# Reshaping a minibinder on the surface of YqeI

Let's begin with the surface the binder covered: a short strand, the loops on either side of it, and one face of a helix carrying both acidic and basic side chains. It belonged to YqeI, a probable RNA-binding protein from Bacillales, and its partner was a helical minibinder of 63 residues. All the structures and outcomes here were computed, not measured.

Target sequence: MLTSKQKKHLRAESHHVQPIFQVGKAGVNENMTTQMEEALEKRELIKVSILQNCFEDNKEVADQIAKSTGAQIVQVIGNTIILYKESKENKQIELP

Starting binder: SEEEEEERRLERRFRRELRRARRAGNEELADVIAQHRGNFRAAVRLGLSDLFRSYARFLRSLQ

A model of the two together, with the target as the first chain:
């Protein structure tokens, strides 16, 4: 579980990260969460955009993704979810 | 380049699978394919060619 200090650090690290996944009316599915997990292994820190045609609550979407990928939620702000998962093979981010 | 050719190949397959799902009246599948195509296009715009294998795998799963 991430501490408040660790979340602050990860939010700063995420400043230049661009969203690489979009969730629309099809919602989150197993293929997408597998893709997110693979991206997290490469990058440790990703952003997910929730499109306006997604009718699910943003926090519920974030919780579903975190549960399915094993990622930690750094922040849910506006339509953006920031996710962190320590890489097994490509560790890059040093947490305080 | 090999990446540009792979990009074009994936785009052609996405277009074909989306058209196929729509012709079959499978709107749920069409929405799933369209969402993955949008995510693939975002990866292309951002130069994230390392993700192309995962999109190829998704397309193969539609067989």
């Amino acid at each position: 579980m991430l501490t408040s200090k660790q979340k602050k650090h990860l939010r700063a690290e995420s400043h230049h990260v661009q969203p690489i996944f979009q969730v629309g009316k099809a919602g989150v599915n197993e293929n997408m969460t597998t893709q997110m997990e693979e991206a997290l292994e490469k990058r440790e820190l990703i952003k997910v955009s929730i499109l306006q045609n997604c009718f699910e609550d943003n926090k519920e979407v974030a919780d579903q993704i975190a549960k399915s990928t094993g990622a930690q939620i750094v922040q849910v702000i506006g339509n953006t979810i920031i996710l962190y998962k320590e890489s097994k093979e490509n560790k890059q981010i040093e947490l305080p | 380049s090999e990446e540009e050719e792979e990009e074009r190949r994936l785009e052609r397959r996405f277009r074909r699978e989306l058209r196929r799902a729509r012709r079959a009246g499978n709107e749920e599948l069409a929405d799933v394919i369209a969402q993955h195509r949008g995510n693939f296009r975002a990866a292309v715009r951002l130069g994230l060619s390392d993700l192309f294998r995962s999109y190829a795998r998704f397309l193969r799963s539609l067989q």

At the start, the binder's second helix lay along the strand and loops, where its Q35 and N39 hydrogen-bonded to the target backbone. Its third helix faced the target's helix. Both chains had a glutamine at position 35, so keep an eye on whose Q35 is meant.

## L48Q

Our first replacement, L48Q, was predicted to be deleterious. From the loop between the binder's second and third helices, leucine had rested against target I20. Glutamine kept that contact and reached target R43, while binder L51 gained target A39. The contacts alone didn't explain the loss, though a polar amide may have been a poorer neighbor for isoleucine.

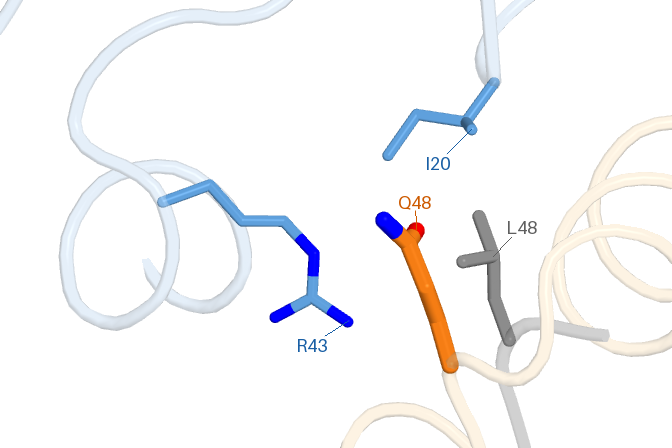
L48Q beside target I20 and R43, with the old side chain in gray, the new one in orange and target residues in blue. Throughout, dashed lines are the polar contacts of just the one model drawn; the discussion ignores those that don't recur across predictions.

## S61R

S61R was predicted to be neutral. On the third helix, serine had only grazed target N31, and arginine formed a hydrogen bond to it. Perhaps the cost of ordering a long side chain offset the new bond. The starting design stayed in place.

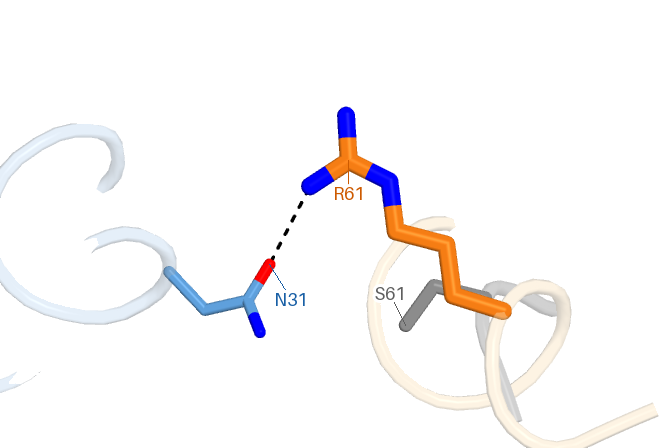
S61R next to target N31.

## Q35E

With Q35E, predicted binding was much weaker. The binder's glutamine had nestled against target V23, A26 and M32 and hydrogen-bonded to the backbone of G24 and G27. The variant could not be placed reliably on the target. Glutamate has nearly the same shape, but it brings a charge and gives up the amide's ability to donate hydrogen bonds, a likely problem against backbone carbonyls.

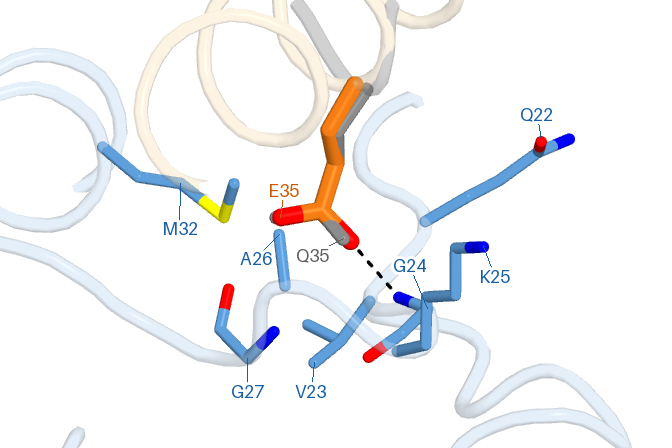
Q35E among target residues Q22 to G27 and M32.

## R57H

R57H was computed to be strongly unfavorable. Arginine had reached from the third helix to form a salt bridge with target E38. With histidine, no dependable binding arrangement emerged. Being shorter and mostly uncharged, it probably could not maintain that pairing.

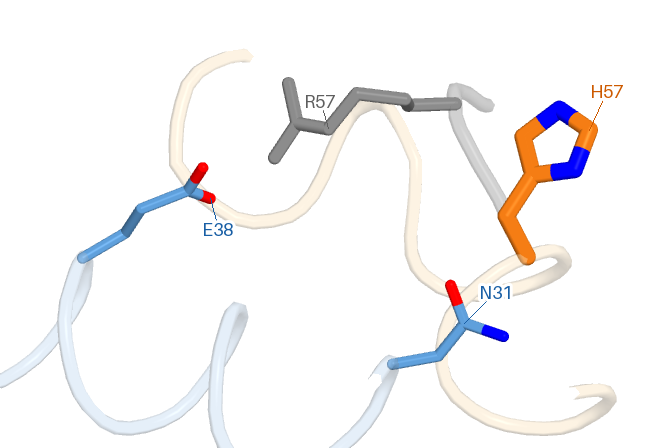
R57H near target N31 and E38, with the variant laid onto the earlier design's pose.

## L46F+R57P

The pair L46F+R57P was predicted to destabilize the complex. Binder L46 had leaned on target Q18, and R57 had paired with target E38, but the variant's placement was too uncertain to read new contacts. Proline removed the charge and may have disturbed the helix, although the bulkier phenylalanine could also have contributed.

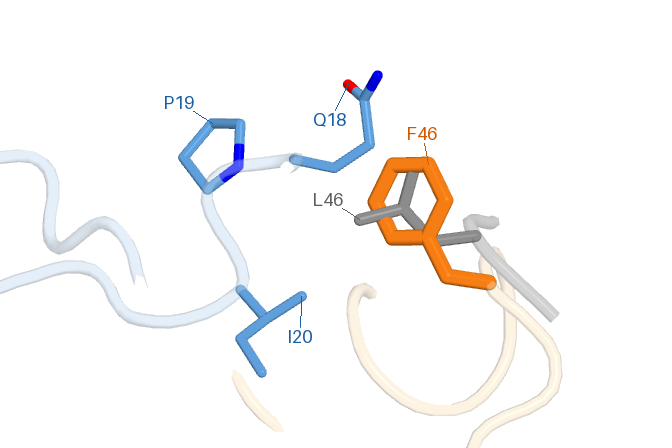
L46F beside target Q18, P19 and I20.

## R45Y+Y55H

R45Y+Y55H was expected to be a much weaker binder. Binder R45 had only brushed target Q22, whereas binder Y55 had packed against target Q35. Losing that tyrosine's packing was a plausible cause, but without a trustworthy model of the complex, or either replacement alone, we couldn't tell.

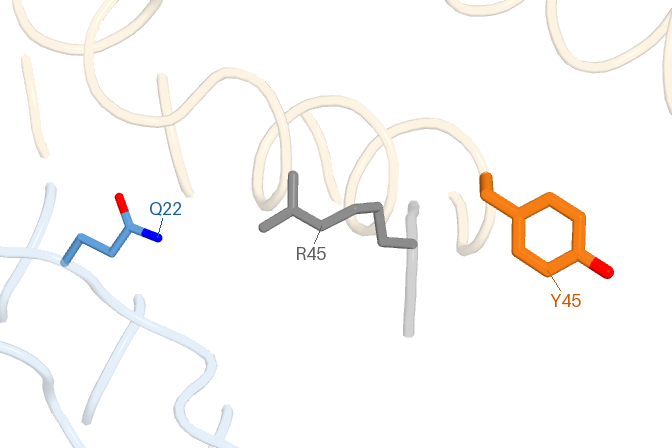
R45Y near target Q22, with the variant superimposed on the earlier design's pose.

## E27T+Q35E

Predicted binding was weaker for E27T+Q35E. Binder position 27 made no lasting contact with either side chain. Binder E35 still sat against target V23, A26 and M32, and now G24, but its backbone hydrogen bonds went to G24 and A26 instead of G24 and G27. This again suggested that the loop preferred an amide. The contacts left open why the loss was milder than with Q35E alone.

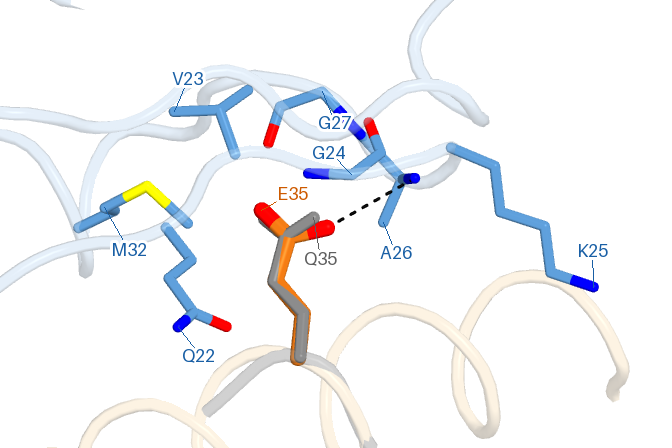
Q35E against the target's Q22 to G27 segment and M32.

## R57N

R57N was computed to be unfavorable. The salt bridge to target E38 disappeared, and the short, neutral asparagine found no steady partner. Like histidine, it pointed to the value of arginine's reach and charge.

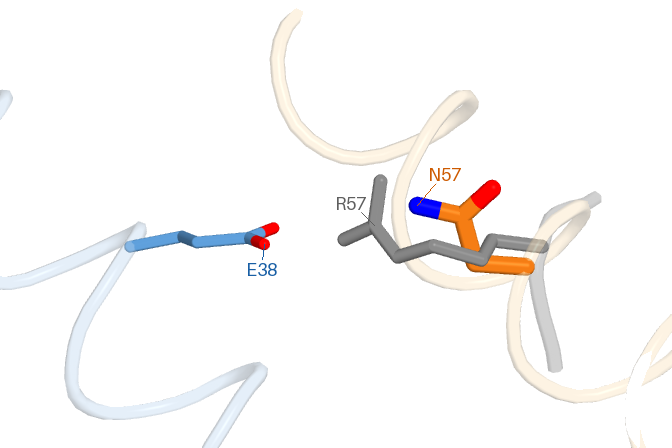
R57N opposite target E38.

## E28R+L48Y

E28R+L48Y was predicted to be beneficial, and it became the best design so far. Binder position 28 had no persistent target contact before or after. Tyrosine at 48 kept target I20 and added R43, while binder L51 gained target A39 and binder N39 lost its packing against target Q22.

Recall that glutamine at 48 had made the same gains with a worse outcome. A broad aromatic ring may have better suited I20 and the hydrocarbon stem of R43, though we couldn't separate its effect from the charge reversal at 28.

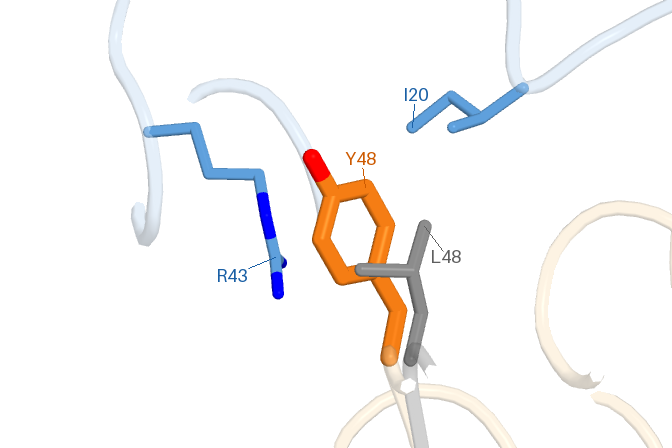
L48Y beside target I20 and R43.

## V32S+L46S

On that new background, V32S+L46S was predicted to be strongly deleterious. Binder position 32 stayed at the fringe of target A26 and N29. Leucine at 46 had covered target Q18 and I20, which serine scarcely reached, and binder D31 lost its packing on target K25. Trading hydrophobic side chains for small polar ones probably cost packing, and perhaps stability in the second helix.

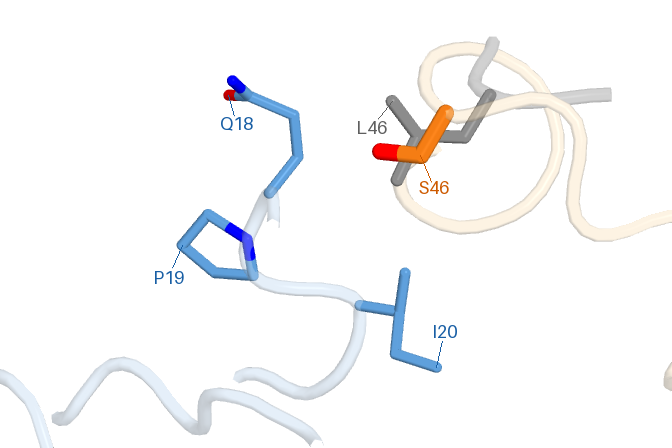
L46S near target Q18, P19 and I20.

## H36D

H36D was predicted to stabilize the complex greatly, and it was carried forward. From the second helix, histidine had made only glancing contact with target N29, N31, M32 and Q35. Aspartate hydrogen-bonded to target N31 and Q35. Because this replacement came alone, we can credit it with the gain: a compact carboxylate was apparently well placed to accept hydrogen bonds from the target's amides.

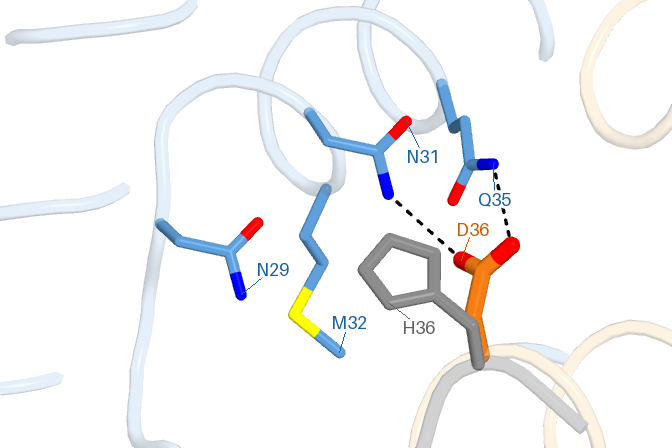
H36D among target N29, N31, M32 and Q35.

## L46V+S54R

For L46V+S54R, predicted binding was far weaker. Valine kept the contact with target Q18. On the third helix, S54 had hydrogen-bonded to target E38, and arginine instead formed a salt bridge with it and lay against target T34 and Q35. But notice what happened nearby. Binder R57 lost its own bridge to E38, and binder L51 shifted from target A39 to Q35 and E38. The new arginine may simply have displaced a better arrangement, though valine could have shared the blame.

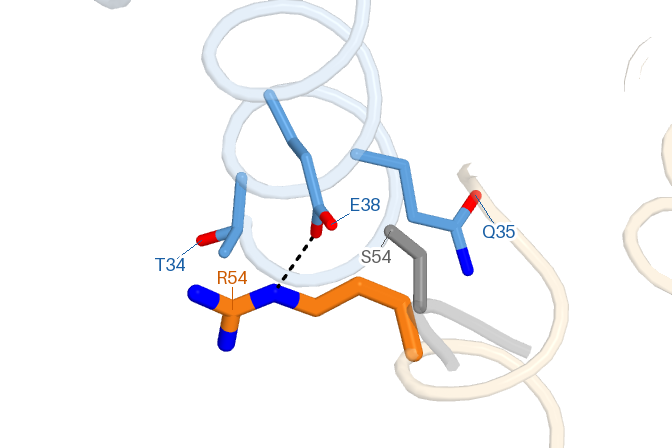
S54R facing target T34, Q35 and E38.

## V32I+R57K

V32I+R57K was expected to be a weaker binder. Isoleucine, like valine, just skimmed target A26 and N29. Lysine preserved the positive charge at 57 yet did not hold the salt bridge to target E38. Charge alone seemed insufficient without arginine's longer reach and forked tip, although V32I was never tested separately.

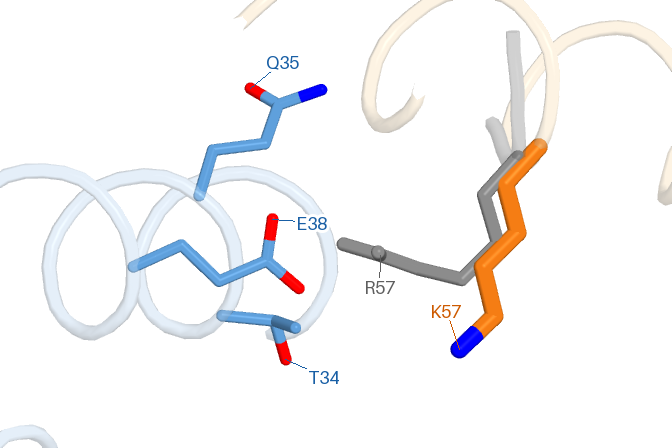
R57K near target T34, Q35 and E38.

## D31E+S54G

D31E+S54G was predicted to destabilize the complex. Glutamate at 31 still touched target K25 but lost aspartate's salt bridge, and glycine gave up serine's hydrogen bond to target E38. Binder N39 regained packing on target Q22, but binder D36 lost its bond to target Q35, and binder A42 came away from target I20. Poorer polar geometry, or a helix loosened by glycine, could have been responsible.

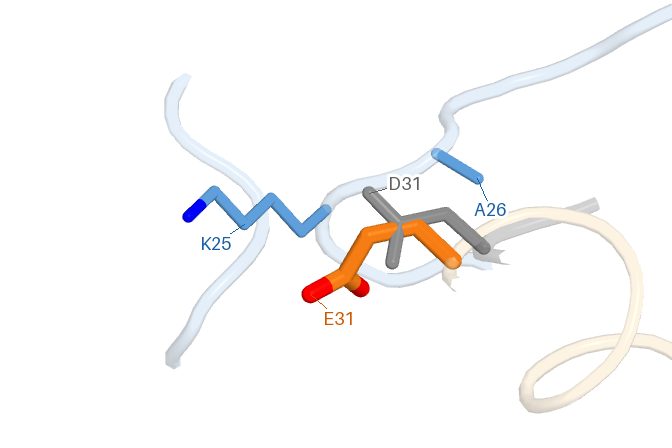
D31E beside target K25 and A26.

## Y48A

The single replacement Y48A was predicted to be deleterious. Tyrosine had spanned target I20 and R43, and alanine retained only a faint contact with R43. Here was more direct evidence that the large side chain contributed, presumably by covering that patch.

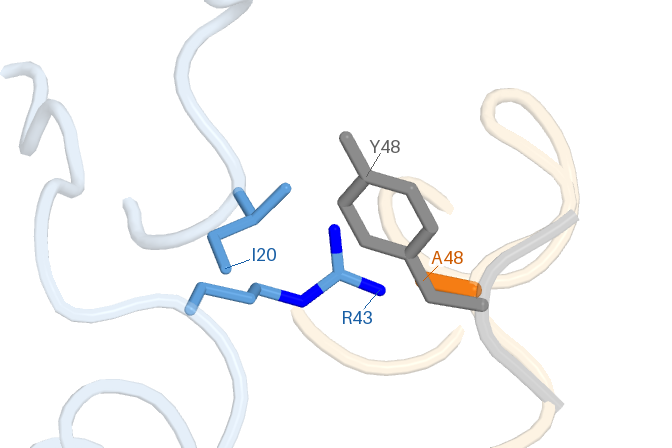
Y48A next to target I20 and R43.

## A42I+R53P

A42I+R53P was computed to be favorable and became the best design so far. On the second helix, alanine had touched target I20, and isoleucine extended that packing to Q22, plausibly filling spare room over the strand. Neither arginine nor proline at 53 had a stable target contact. Proline usually strains a helix, and the contacts couldn't tell us whether it helped here or was merely tolerated.

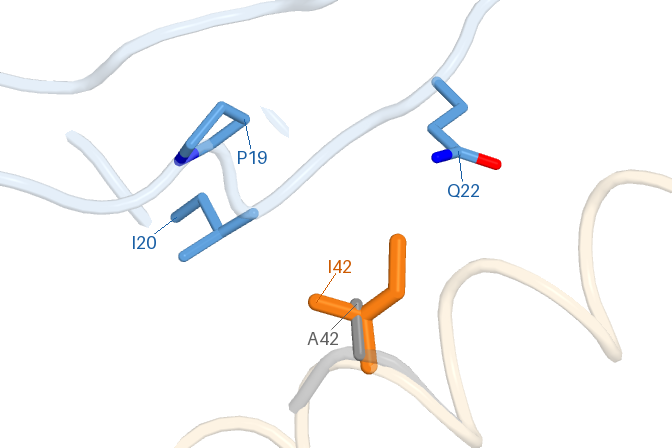
A42I against target P19, I20 and Q22.

## D50L+Y55W

Predicted binding became much weaker with D50L+Y55W. Aspartate had rested on target K42 and formed a salt bridge with R43, whereas leucine merely brushed target E38. Tryptophan kept tyrosine's contact with target Q35, but binder D36 lost its hydrogen bond there. Binder L51 moved from target A39 to Q35, and binder L46 picked up target I20. Removing an acid from a basic patch was a likely cost, and the larger ring may also have unsettled its neighbors.

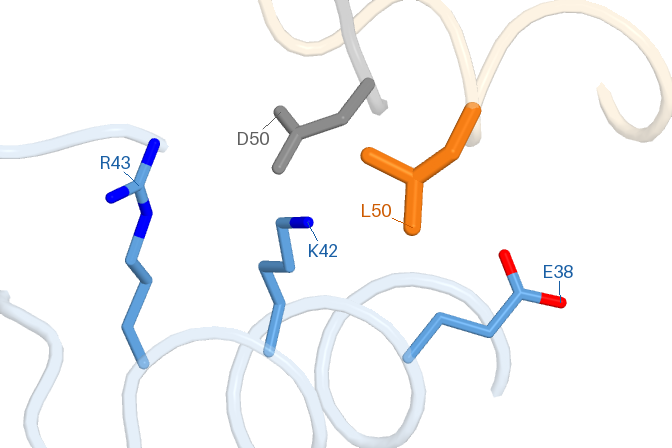
D50L near target E38, K42 and R43.

## I42R+Y48V

I42R+Y48V was computed to be highly unfavorable. Arginine kept isoleucine's contacts with target I20 and Q22 and added a hydrogen bond to the backbone of P19. Valine, however, hardly reached target I20 and R43. That echoed Y48A, and the larger loss here hinted that arginine was also a poor fit, though neither replacement was isolated.

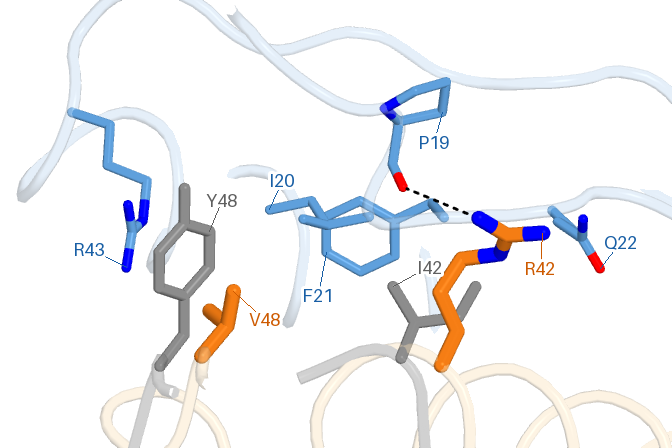
I42R+Y48V with target P19, I20, F21, Q22 and R43.

## E28R+H36D+A42I+L48Y+R53P

The best design overall carried E28R+H36D+A42I+L48Y+R53P. It was expected to be a much stronger binder than the starting design, and its interface was modelled with confidence.

Final binder: SEEEEEERRLERRFRRELRRARRAGNERLADVIAQDRGNFRIAVRLGYSDLFPSYARFLRSLQ

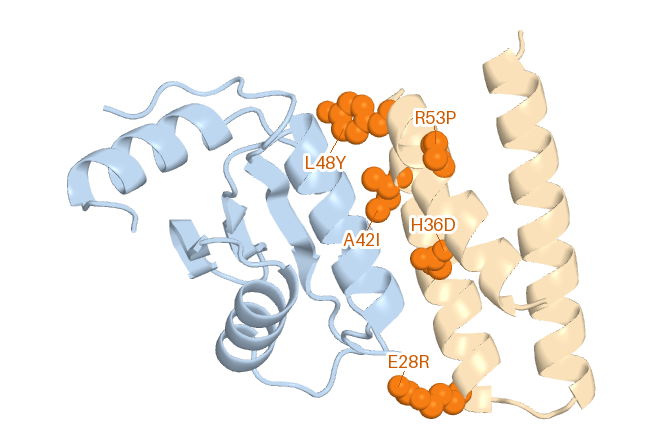
The whole final complex, with the target in pale blue, the binder in pale orange and the side chains that differ from the start as orange spheres.

So what did this surface want from a binder? Along the binder's second helix, the predictions favored precisely matched polar groups: glutamine at 35 for the backbone of target G24 and G27, and aspartate at 36 for target N31 and Q35. Alongside them, binder D31 paired with target K25, and binder N39, never varied, bonded to the backbone of target Q22.

Around target I20, the predictions favored substantial nonpolar surface, supplied by isoleucine at 42, leucine at 46 and tyrosine at 48. Against the target's helix, they favored aspartate at 50 for target K42 and R43, with serine at 54 and arginine at 57 sharing target E38. Binder L51, Y55 and F58 provided the surrounding packing. The evidence was clearest at binder positions 35, 36, 48 and 57, where single replacements changed the outcome.

The predictions argued against putting an acid at binder position 35, shrinking 46 or 48, removing the acid at 50, and replacing R57 or crowding it with a rival arginine. An added hydrogen bond or salt bridge was no guarantee of stronger predicted binding, particularly when the same variant gave up an interaction that was already in place.